# Minibinder substitutions against an archaeal pyrroline-5-carboxylate reductase domain

A phenylalanine in a loop is the one aromatic residue of this binding site, which is otherwise rich in arginine, lysine and glycine. The target is an archaeal protein containing a pyrroline-5-carboxylate reductase catalytic N-terminal domain, and the binder is a helical miniprotein of 86 residues. All structures and binding changes here are computed, not measured.

Target sequence: MYKVAILGGTGDLGFGLALRLAMAGYDVFIGSRRREKAVEAAEKGLQILGGGGRLRGESNSDAAADADVIFFSIPFQGVGEIAADVAGRMKASSVAVSCIVPFGDESLTTSAAEFLKGLIPGDVAVVSALHTVSAERLARISEPVDTDTFIFGDVWEAKKRVAALLGDVDGLRPVDGGPLKNSRIGEQLVKILLSVNKRYRVRDAGIRVSGLGDDRVRRGWEL

Starting binder: MEFLYYYIWKDELSDEEVEELAEKAFEELLELIEDDDFDDAYYLVNKVLFFFVIFADFDELSEEQVEYVKELVKEFYALINYYLDQ

Co-folded model of the target and the binder:
Amino acid sequence: MYKVAILGGTGDLGFGLALRLAMAGYDVFIGSRRREKAVEAAEKGLQILGGGGRLRGESNSDAAADADVIFFSIPFQGVGEIAADVAGRMKASSVAVSCIVPFGDESLTTSAAEFLKGLIPGDVAVVSALHTVSAERLARISEPVDTDTFIFGDVWEAKKRVAALLGDVDGLRPVDGGPLKNSRIGEQLVKILLSVNKRYRVRDAGIRVSGLGDDRVRRGWEL
Amino acid sequence: MEFLYYYIWKDELSDEEVEELAEKAFEELLELIEDDDFDDAYYLVNKVLFFFVIFADFDELSEEQVEYVKELVKEFYALINYYLDQ
Repeated sequence: MYKVAILGGTGDLGFGLALRLAMAGYDVFIGSRRREKAVEAAEKGLQILGGGGRLRGESNSDAAADADVIFFSIPFQGVGEIAADVAGRMKASSVAVSCIVPFGDESLTTSAAEFLKGLIPGDVAVVSALHTVSAERLARISEPVDTDTFIFGDVWEAKKRVAALLGDVDGLRPVDGGPLKNSRIGEQLVKILLSVNKRYRVRDAGIRVSGLGDDRVRRGWEL
Repeated sequence: MEFLYYYIWKDELSDEEVEELAEKAFEELLELIEDDDFDDAYYLVNKVLFFFVIFADFDELSEEQVEYVKELVKEFYALINYYLDQ
């Protein structure tokens, strides 16, 4: 069974992602600092899904121990504490996916994804994604997300696994964004979308790379 | 958290409005900490931070307001971390 953990899966982005991946047939574990809150969120999620799908709640460390892919959907200021909690439980074959945006830390000279990489076992590949994906669109499970997400990372096979996983979310298109260091740029794109949301009075702005057909993107991941 | 959406559509914030947001955020933060809900405590402060990043043009915030908010967010995270270590 292909298992997915979403650390901080009680937050807006993580919860929306959990719904979408459970709908796509993945075995999804919502993680929280408090198991009871994770269980509550999973129960709420199953209600939204009409009882279809595999969605469970656990502590962050228990969710991470069983997972093949582990999403870090948490505020940057909490990453150190959560990484310390889960690092010893992450299996070497897993992939960590940073959804983290490092606003509020002027001293950070790298991406949040690179910062996370320094906190977890060196043999766990790190991929960065989802920074430009609206939590509101994820939560509207009856509609396609209709948004691109860049995939950043230094381990091609890990990027392909994450792209395949995210490509099963209806209307979400994973686009290769290059090496992990490019995540610094990708993480900051959120500022533009937040400004667009304010300017146009919407909550769900996203990005699509124009000039890039779906077949070309799909075949690019096959190579 | 929802209280932020009442203000998001404004072109600028008065000092009184910034203080009101700060007070509402602090009250909610204390309730979350008291309930040991540290996930939502981090999410709340992160949303406050992102809210003010939206006004990051700083044409919509005075220099004094920016400094106030930077210090406020720093103090909120420090408070969370203090109680998380208990």

Each step makes one or more substitutions in the parent sequence, meaning the best binder so far, and compares the variant with that parent.

## Step 1: D36H + N46R + L49F

Following D36H + N46R + L49F, the target is predicted to be bound far worse than by the parent sequence. In the parent, loop residue D36 lies against target R34, while on helix 3, N46 meets target P75 and L49 meets target F103 and G104. The variant cannot be placed reliably on the target. Added bulk or the loss of a negative charge could be responsible, but no single substitution can be blamed.

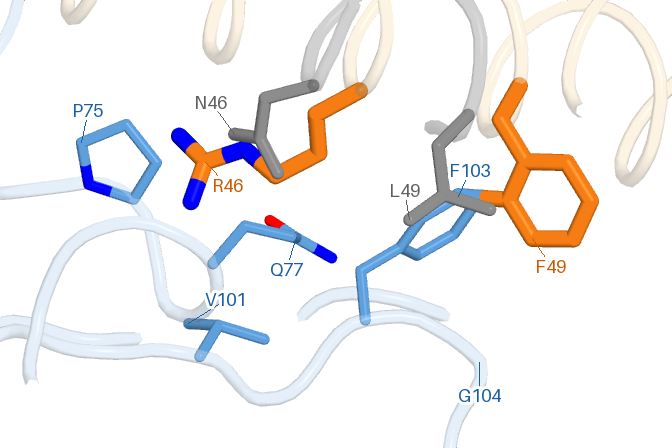
Binder L49F and N46R near target P75, Q77, F103 and G104, with old side chains in gray, new ones in orange and target residues in blue. The close-ups each come from a single predicted structure, whose polar contacts are dashed; the discussion ignores those that don't recur across predictions.

## Step 2: L49M

Computationally, the binder carrying L49M binds comparably to the parent sequence, which stays. Methionine, also hydrophobic but more flexible, covers target F103 and G104 as leucine does. Binder V53 loses touch with target F103 and K191 at no evident cost.

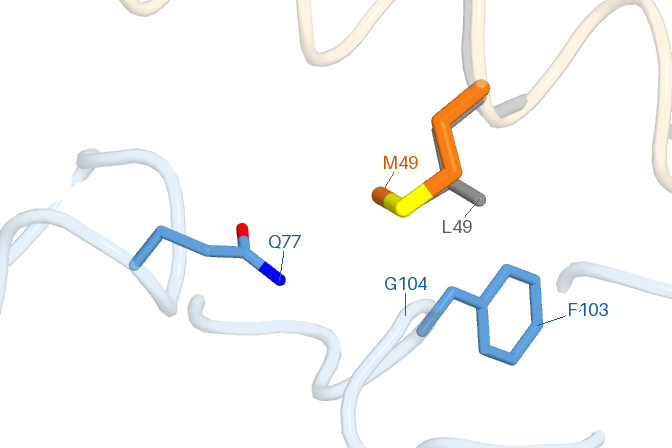
Binder L49M beside target Q77, F103 and G104.

## Step 3: I54L

What I54L does to predicted binding is strengthen it, and the variant becomes the parent sequence. Isoleucine at this helix 3 position touches target L194 and K198, and leucine also reaches target S195. Moving the side chain's branch away from the backbone probably improves its fit against the target helix.

Elsewhere, binder W9 gains target V202, Y43 hydrogen-bonds to the backbone of target S73, and D39 trades its contacts with target S32 and the R33 backbone for one with P75.

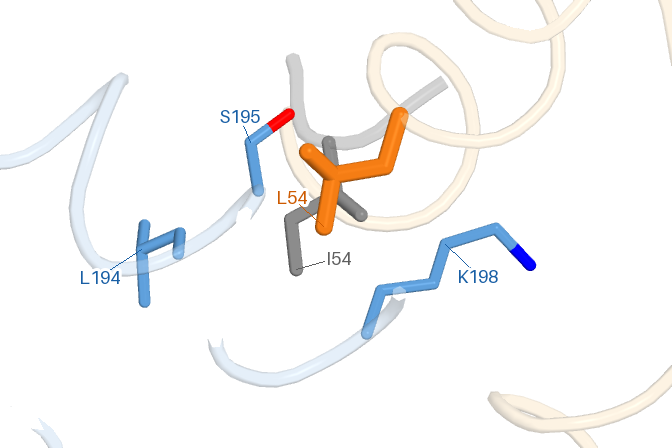
Binder I54L against target L194, S195 and K198.

## Step 4: V53M + N81K

Swap in V53M + N81K and the binder is expected to bind much like the parent sequence, which is retained. Neither position 53 in helix 3 nor position 81 in helix 4 holds a lasting contact with the target, before or after. That probably explains why extra length and charge matter little.

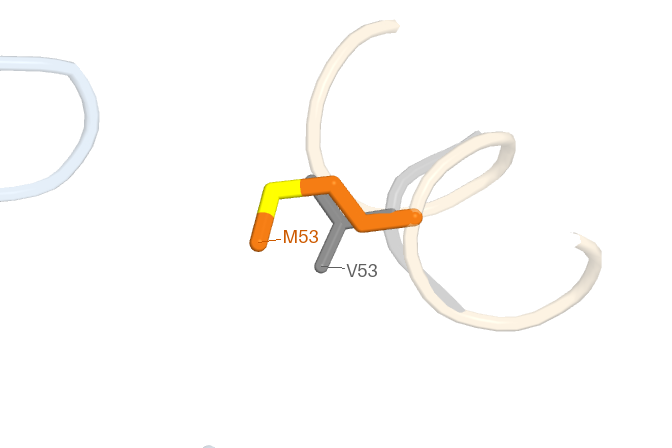
Binder V53M, with no target residue close enough to be drawn.

## Step 5: L49M

Consider L49M on the current parent, where it worsens predicted binding and is dropped. Leucine now only grazes target G104, whereas methionine rests against target F103 and G104. Meanwhile, binder Y43 loses target I74, and D39 shifts from target P75 to S32. The contacts do not clearly explain why a substitution that is neutral in step 2 is costly here.

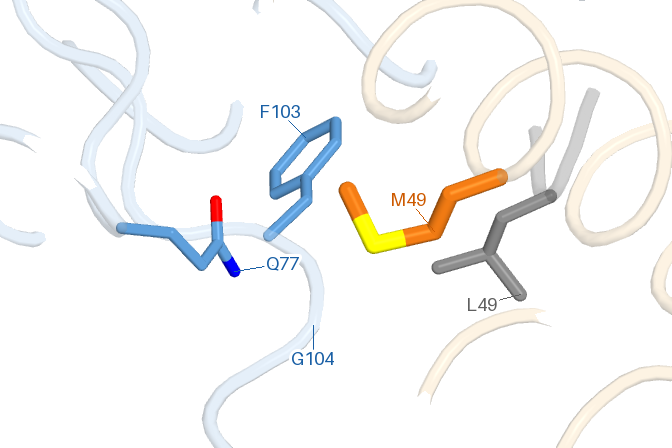
Binder L49M near target Q77, F103 and G104.

## Step 6: Y43R + N46E + L49M

Following Y43R + N46E + L49M, the modelled binding is worse than that of the parent sequence, which stays. All three positions are in helix 3. Y43 hydrogen-bonds to the backbone of target S73 and I74, while arginine bonds to that of target G8 and lies against G11 and P75. Glutamate at 46 gives up asparagine's hydrogen bond to target Q77 and its contact with F103, touching P75 instead. M49 only skims target F103 and G104. Their separate effects cannot be told from this variant.

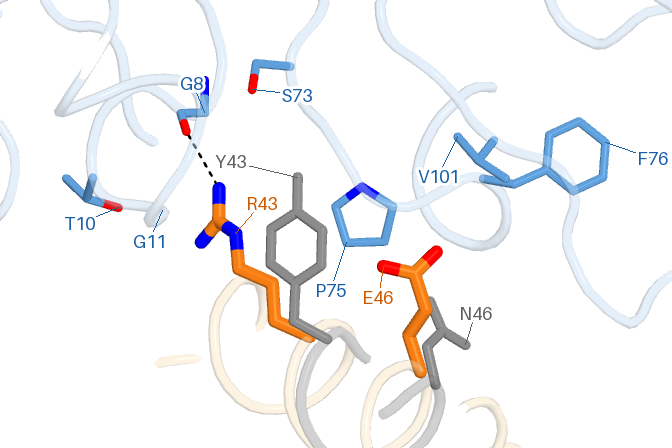
Binder Y43R and N46E among target G8, G11, S73, P75 and F76.

## Step 7: N46E

Computationally, the binder carrying N46E alone compares unfavorably with the parent sequence and is set aside. Position 46 again exchanges target Q77 and F103 for P75, and binder Y43 loses target I74. Asparagine's amide can donate a hydrogen bond, which a charged glutamate side chain cannot. A short, neutral polar residue therefore seems better suited to this uncharged patch, and N46E may account for part of the loss in step 6.

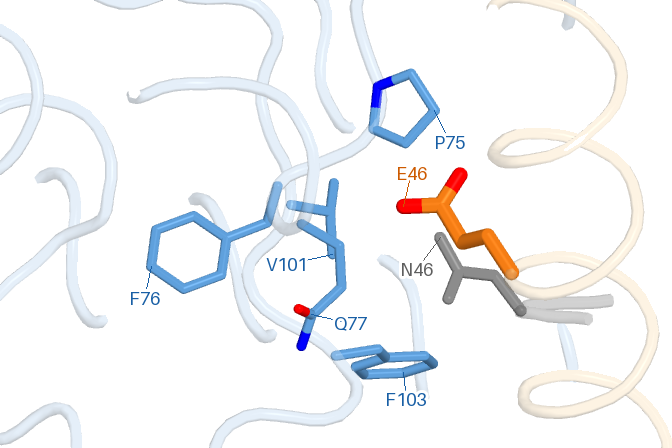
Binder N46E near target P75, Q77 and F103.

## Step 8: Y5H + W9M

What Y5H + W9M does to computed binding is weaken it greatly, so the parent sequence stays. In helix 1, histidine keeps tyrosine's hydrogen bond to target R203 but not its snug contact. In the following loop, W9 spreads across target K198, R201, V202 and R203 and bonds to the N197 backbone. Methionine retains only target R201, including the backbone hydrogen bond. Shrinking both aromatic residues together may leave too little surface against these long basic side chains, though neither change is isolated.

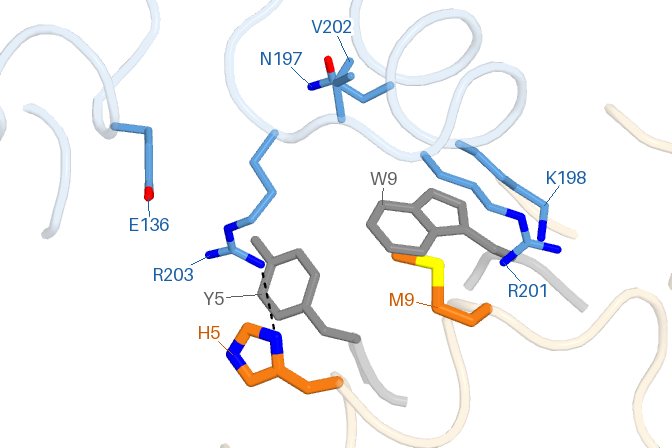
Binder W9M and Y5H beside target N197, K198, R201, V202 and R203.

## Step 9: D36N + D37E

Swap in D36N + D37E and the predicted result is a far weaker binder, which is discarded. In the loop before helix 3, position 36 only brushes target R34 with either side chain. E37 keeps the salt bridges to target R34 and K37 and also leans on K37. Further off, binder D39 loses target P75 and Y43 loses target I74. The local contacts do not explain so large a drop, although removing a negative charge near basic residues or altering the loop's shape might contribute.

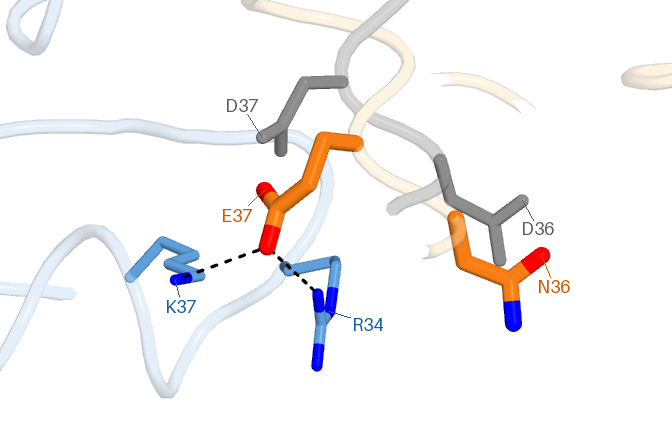
Binder D37E and D36N facing target R34 and K37.

## Step 10: Y43R + F55M

Consider Y43R + F55M, which improves predicted binding and becomes the parent sequence. Arginine at 43 keeps tyrosine's contacts with target P75 and the S73 backbone, lets go of I74, and adds a hydrogen bond to the G8 backbone. Its long side chain carries several donors, which plausibly suits the backbone carbonyls of these loops.

Further along helix 3, M55 has only slight contact with target K198, where phenylalanine sits firmly, and binder K10 loses its backbone bond to that lysine. The gain belongs to the pair. The loss in step 6 may come from arginine's companions there, each unfavorable alone.

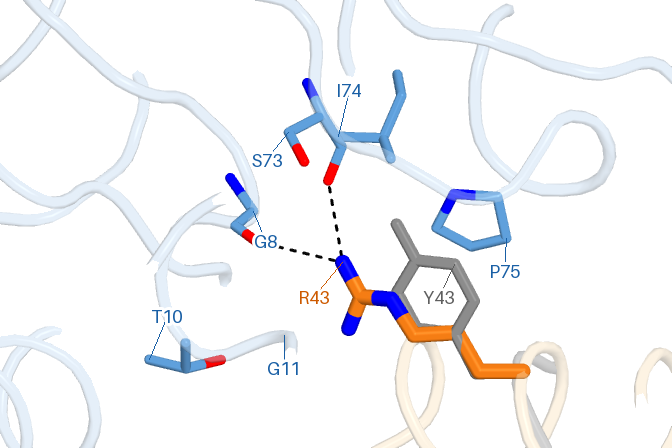
Binder Y43R among target G8, S73, I74 and P75.

## Step 11: M55Q

Following M55Q, the target is expected to be bound about as well as by the parent sequence, which is kept. Glutamine replaces a glancing contact with a hydrogen bond to target K198. The bond brings no evident gain, perhaps because water serves the lysine equally well.

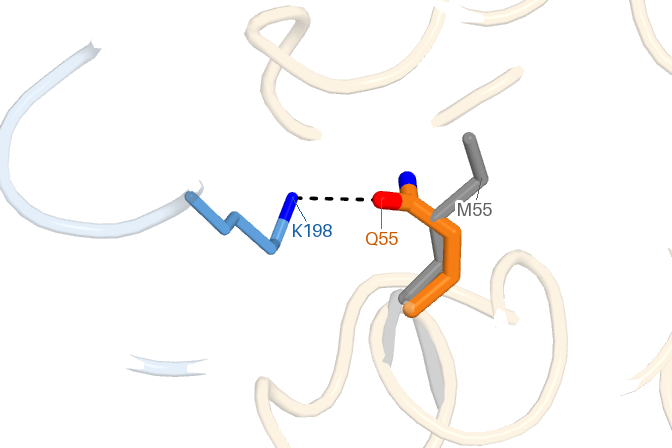
Binder M55Q beside target K198.

## Step 12: L49M

Computationally, the binder carrying L49M on this parent binds comparably to it and is not adopted. Methionine rests on target F103, where leucine only grazes G104, and binder R43 gains target G11. Across three parents, methionine alone is neutral or worse, suggesting that its extra reach offers no advantage.

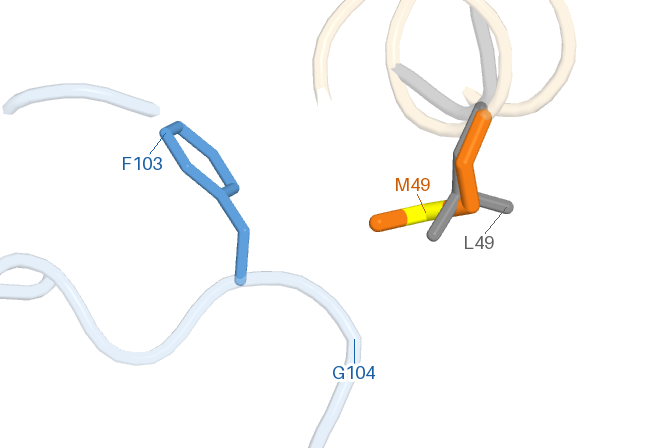
Binder L49M next to target F103 and G104.

## Step 13: Y5H + N46E + L84V

What Y5H + N46E + L84V does to modelled binding is weaken it, and the parent sequence stays. H5 lies against target R203 as tyrosine does, but binder E2 loses its salt bridge there. E46 bonds to the backbone of target F76 and touches P75, abandoning Q77 and F103. In helix 4, the shorter V84 loosens the contact with target E81. Given step 7, N46E is a likely contributor.

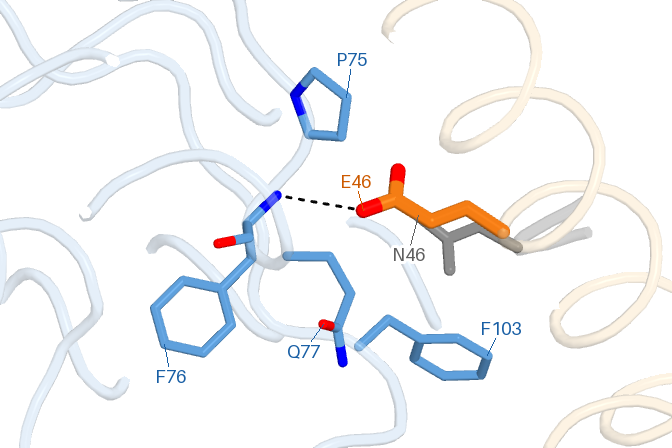
Binder N46E beside target P75, F76, Q77 and F103.

## Step 14: N81K

Swap in N81K and the binder is predicted to bind much like the parent sequence, which remains. Asparagine has no persistent partner on the target, and lysine only just reaches target E81. Binder R43 also picks up target G11. The opposite charges probably meet too loosely to matter.

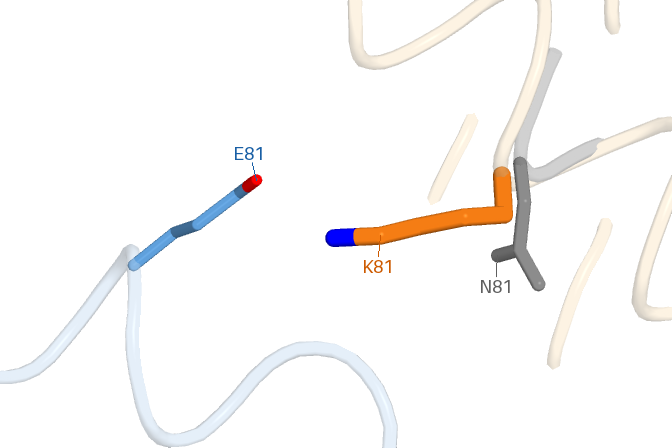
Binder N81K near target E81.

## Step 15: W9T + F58L

Consider W9T + F58L, which leaves computed binding about the same and is not carried forward. Threonine gives up tryptophan's extensive contacts along target N197 to R203, keeping only a light touch on K198. In helix 3, L58 retains target K198 but loses R199. Binder Y5 gains a hydrogen bond to target R203, and K10 regains its backbone bond to target K198, which may compensate. Tryptophan thus appears dispensable here, so its loss may not by itself explain step 8.

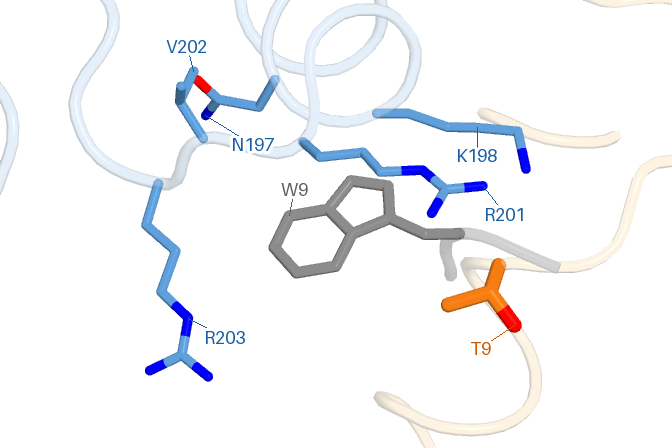
Binder W9T beside target N197, K198, R201, V202 and R203.

## Step 16: F50I + L84V + D85H

Following F50I + L84V + D85H, the target is predicted to be bound better, and the variant becomes the parent sequence. In helix 3, isoleucine keeps phenylalanine's hydrophobic contacts with target F103 and L194 while releasing K191. In helix 4, V84 only brushes target R33 and E81, where leucine presses against E81. D85 places a negative charge close to target E81, and histidine removes that charge while making slight contact. Relief of repulsion and a neater fit at 50 are both plausible, but neither is tested alone.

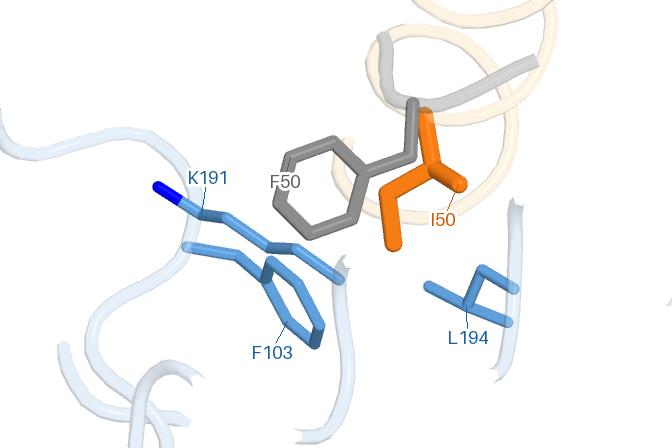
Binder F50I near target F103, K191 and L194.

## Step 17: N46E + Y77L + N81K

Computationally, the binder carrying N46E + Y77L + N81K binds far less favorably than the parent sequence, which stays. E46 touches target P75 and F103 but lacks the hydrogen bond to Q77. In helix 4, leucine at 77 keeps target Q77 but no longer reaches G104. Binder K81 forms a salt bridge with target E81 and a bond to the target's Q77 backbone, yet these do not offset the losses. N46E is again suspect, and the missing tyrosine ring may add to the cost.

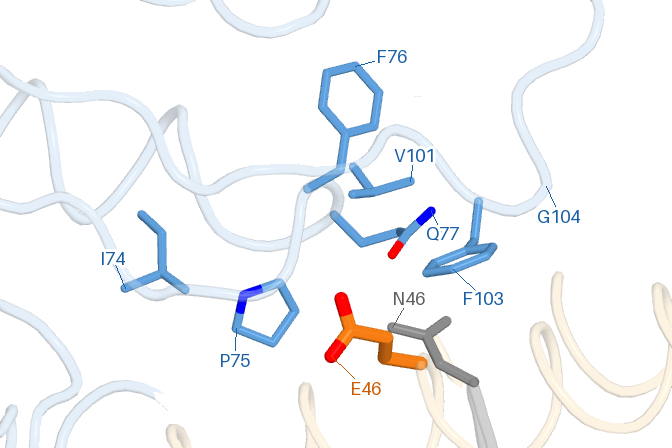
Binder N46E among target P75, Q77, F103 and G104.

## Step 18: E2D + R43D + H85D

What E2D + R43D + H85D does to predicted binding is weaken it sharply, so the parent sequence is kept. In helix 1, the shorter D2 loses the salt bridge to target R203. D43 forfeits arginine's hydrogen bonds to the target G8 and S73 backbone and scarcely meets P75. D85 has no stable contact, whereas histidine brushes target E81. A short acid probably suits position 43 poorly because it cannot donate to backbone carbonyls, but the three effects are not separated.

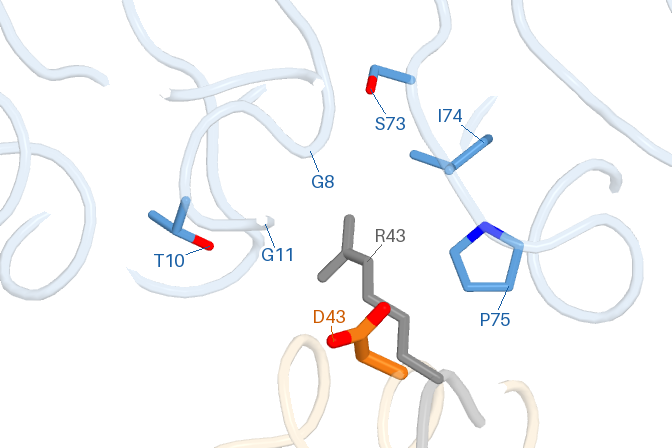
Binder R43D near target G8, S73, I74 and P75.

## The best design

The best binder is the one from step 16, carrying Y43R + F50I + I54L + F55M + L84V + D85H. It is predicted to bind far better than the starting design, with a confidently modelled interface.

Final binder: MEFLYYYIWKDELSDEEVEELAEKAFEELLELIEDDDFDDAYRLVNKVLIFFVLMADFDELSEEQVEYVKELVKEFYALINYYVHQ

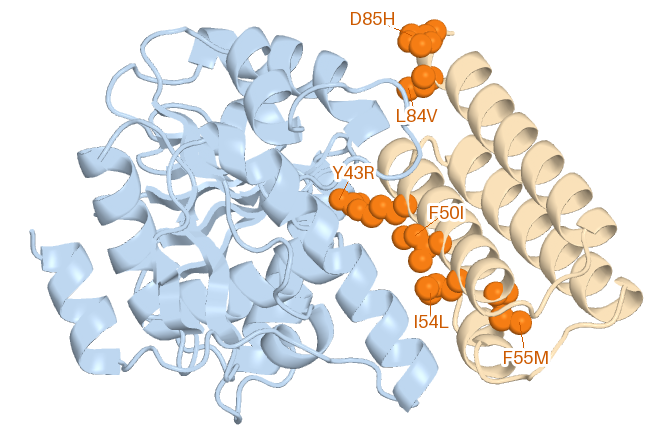
The final complex, with the target in pale blue, the binder in pale orange and the side chains that differ from the start as orange spheres.

## What this target wants from a binder

The predictions favor an interface built around binder helix 3. Position 43 suits a long hydrogen-bond donor, such as arginine, reaching the backbone of target G8 and S73. Position 46 suits asparagine, bonded to target Q77. Aliphatic side chains at 50 and 54 cover target F103, L194 and S195, and leucine at 54 is the only substitution that improves predicted binding when made alone.

Around this core, the best model pairs binder E2 with target R203, D37 with target R34 and K37, D39 with target R33, K47 with target D12, and E60 with target K198. Binder Y5, W9 and F58 lie along the target's basic stretch from K198 to R203, although W9 and F58 can be replaced together. Binder Y42 and Y77 flank target Q77. Binder positions 53, 55 and 81 appear tolerant, and methionine at 49 adds nothing.

The predictions argue most consistently against glutamate at binder position 46. On the weaker evidence of combined substitutions, they also disfavor acids at 43 and 85, added bulk at 46 and 49, changes to the D36 and D37 pair, and histidine at 5. An added hydrogen bond or salt bridge does not by itself signal stronger predicted binding.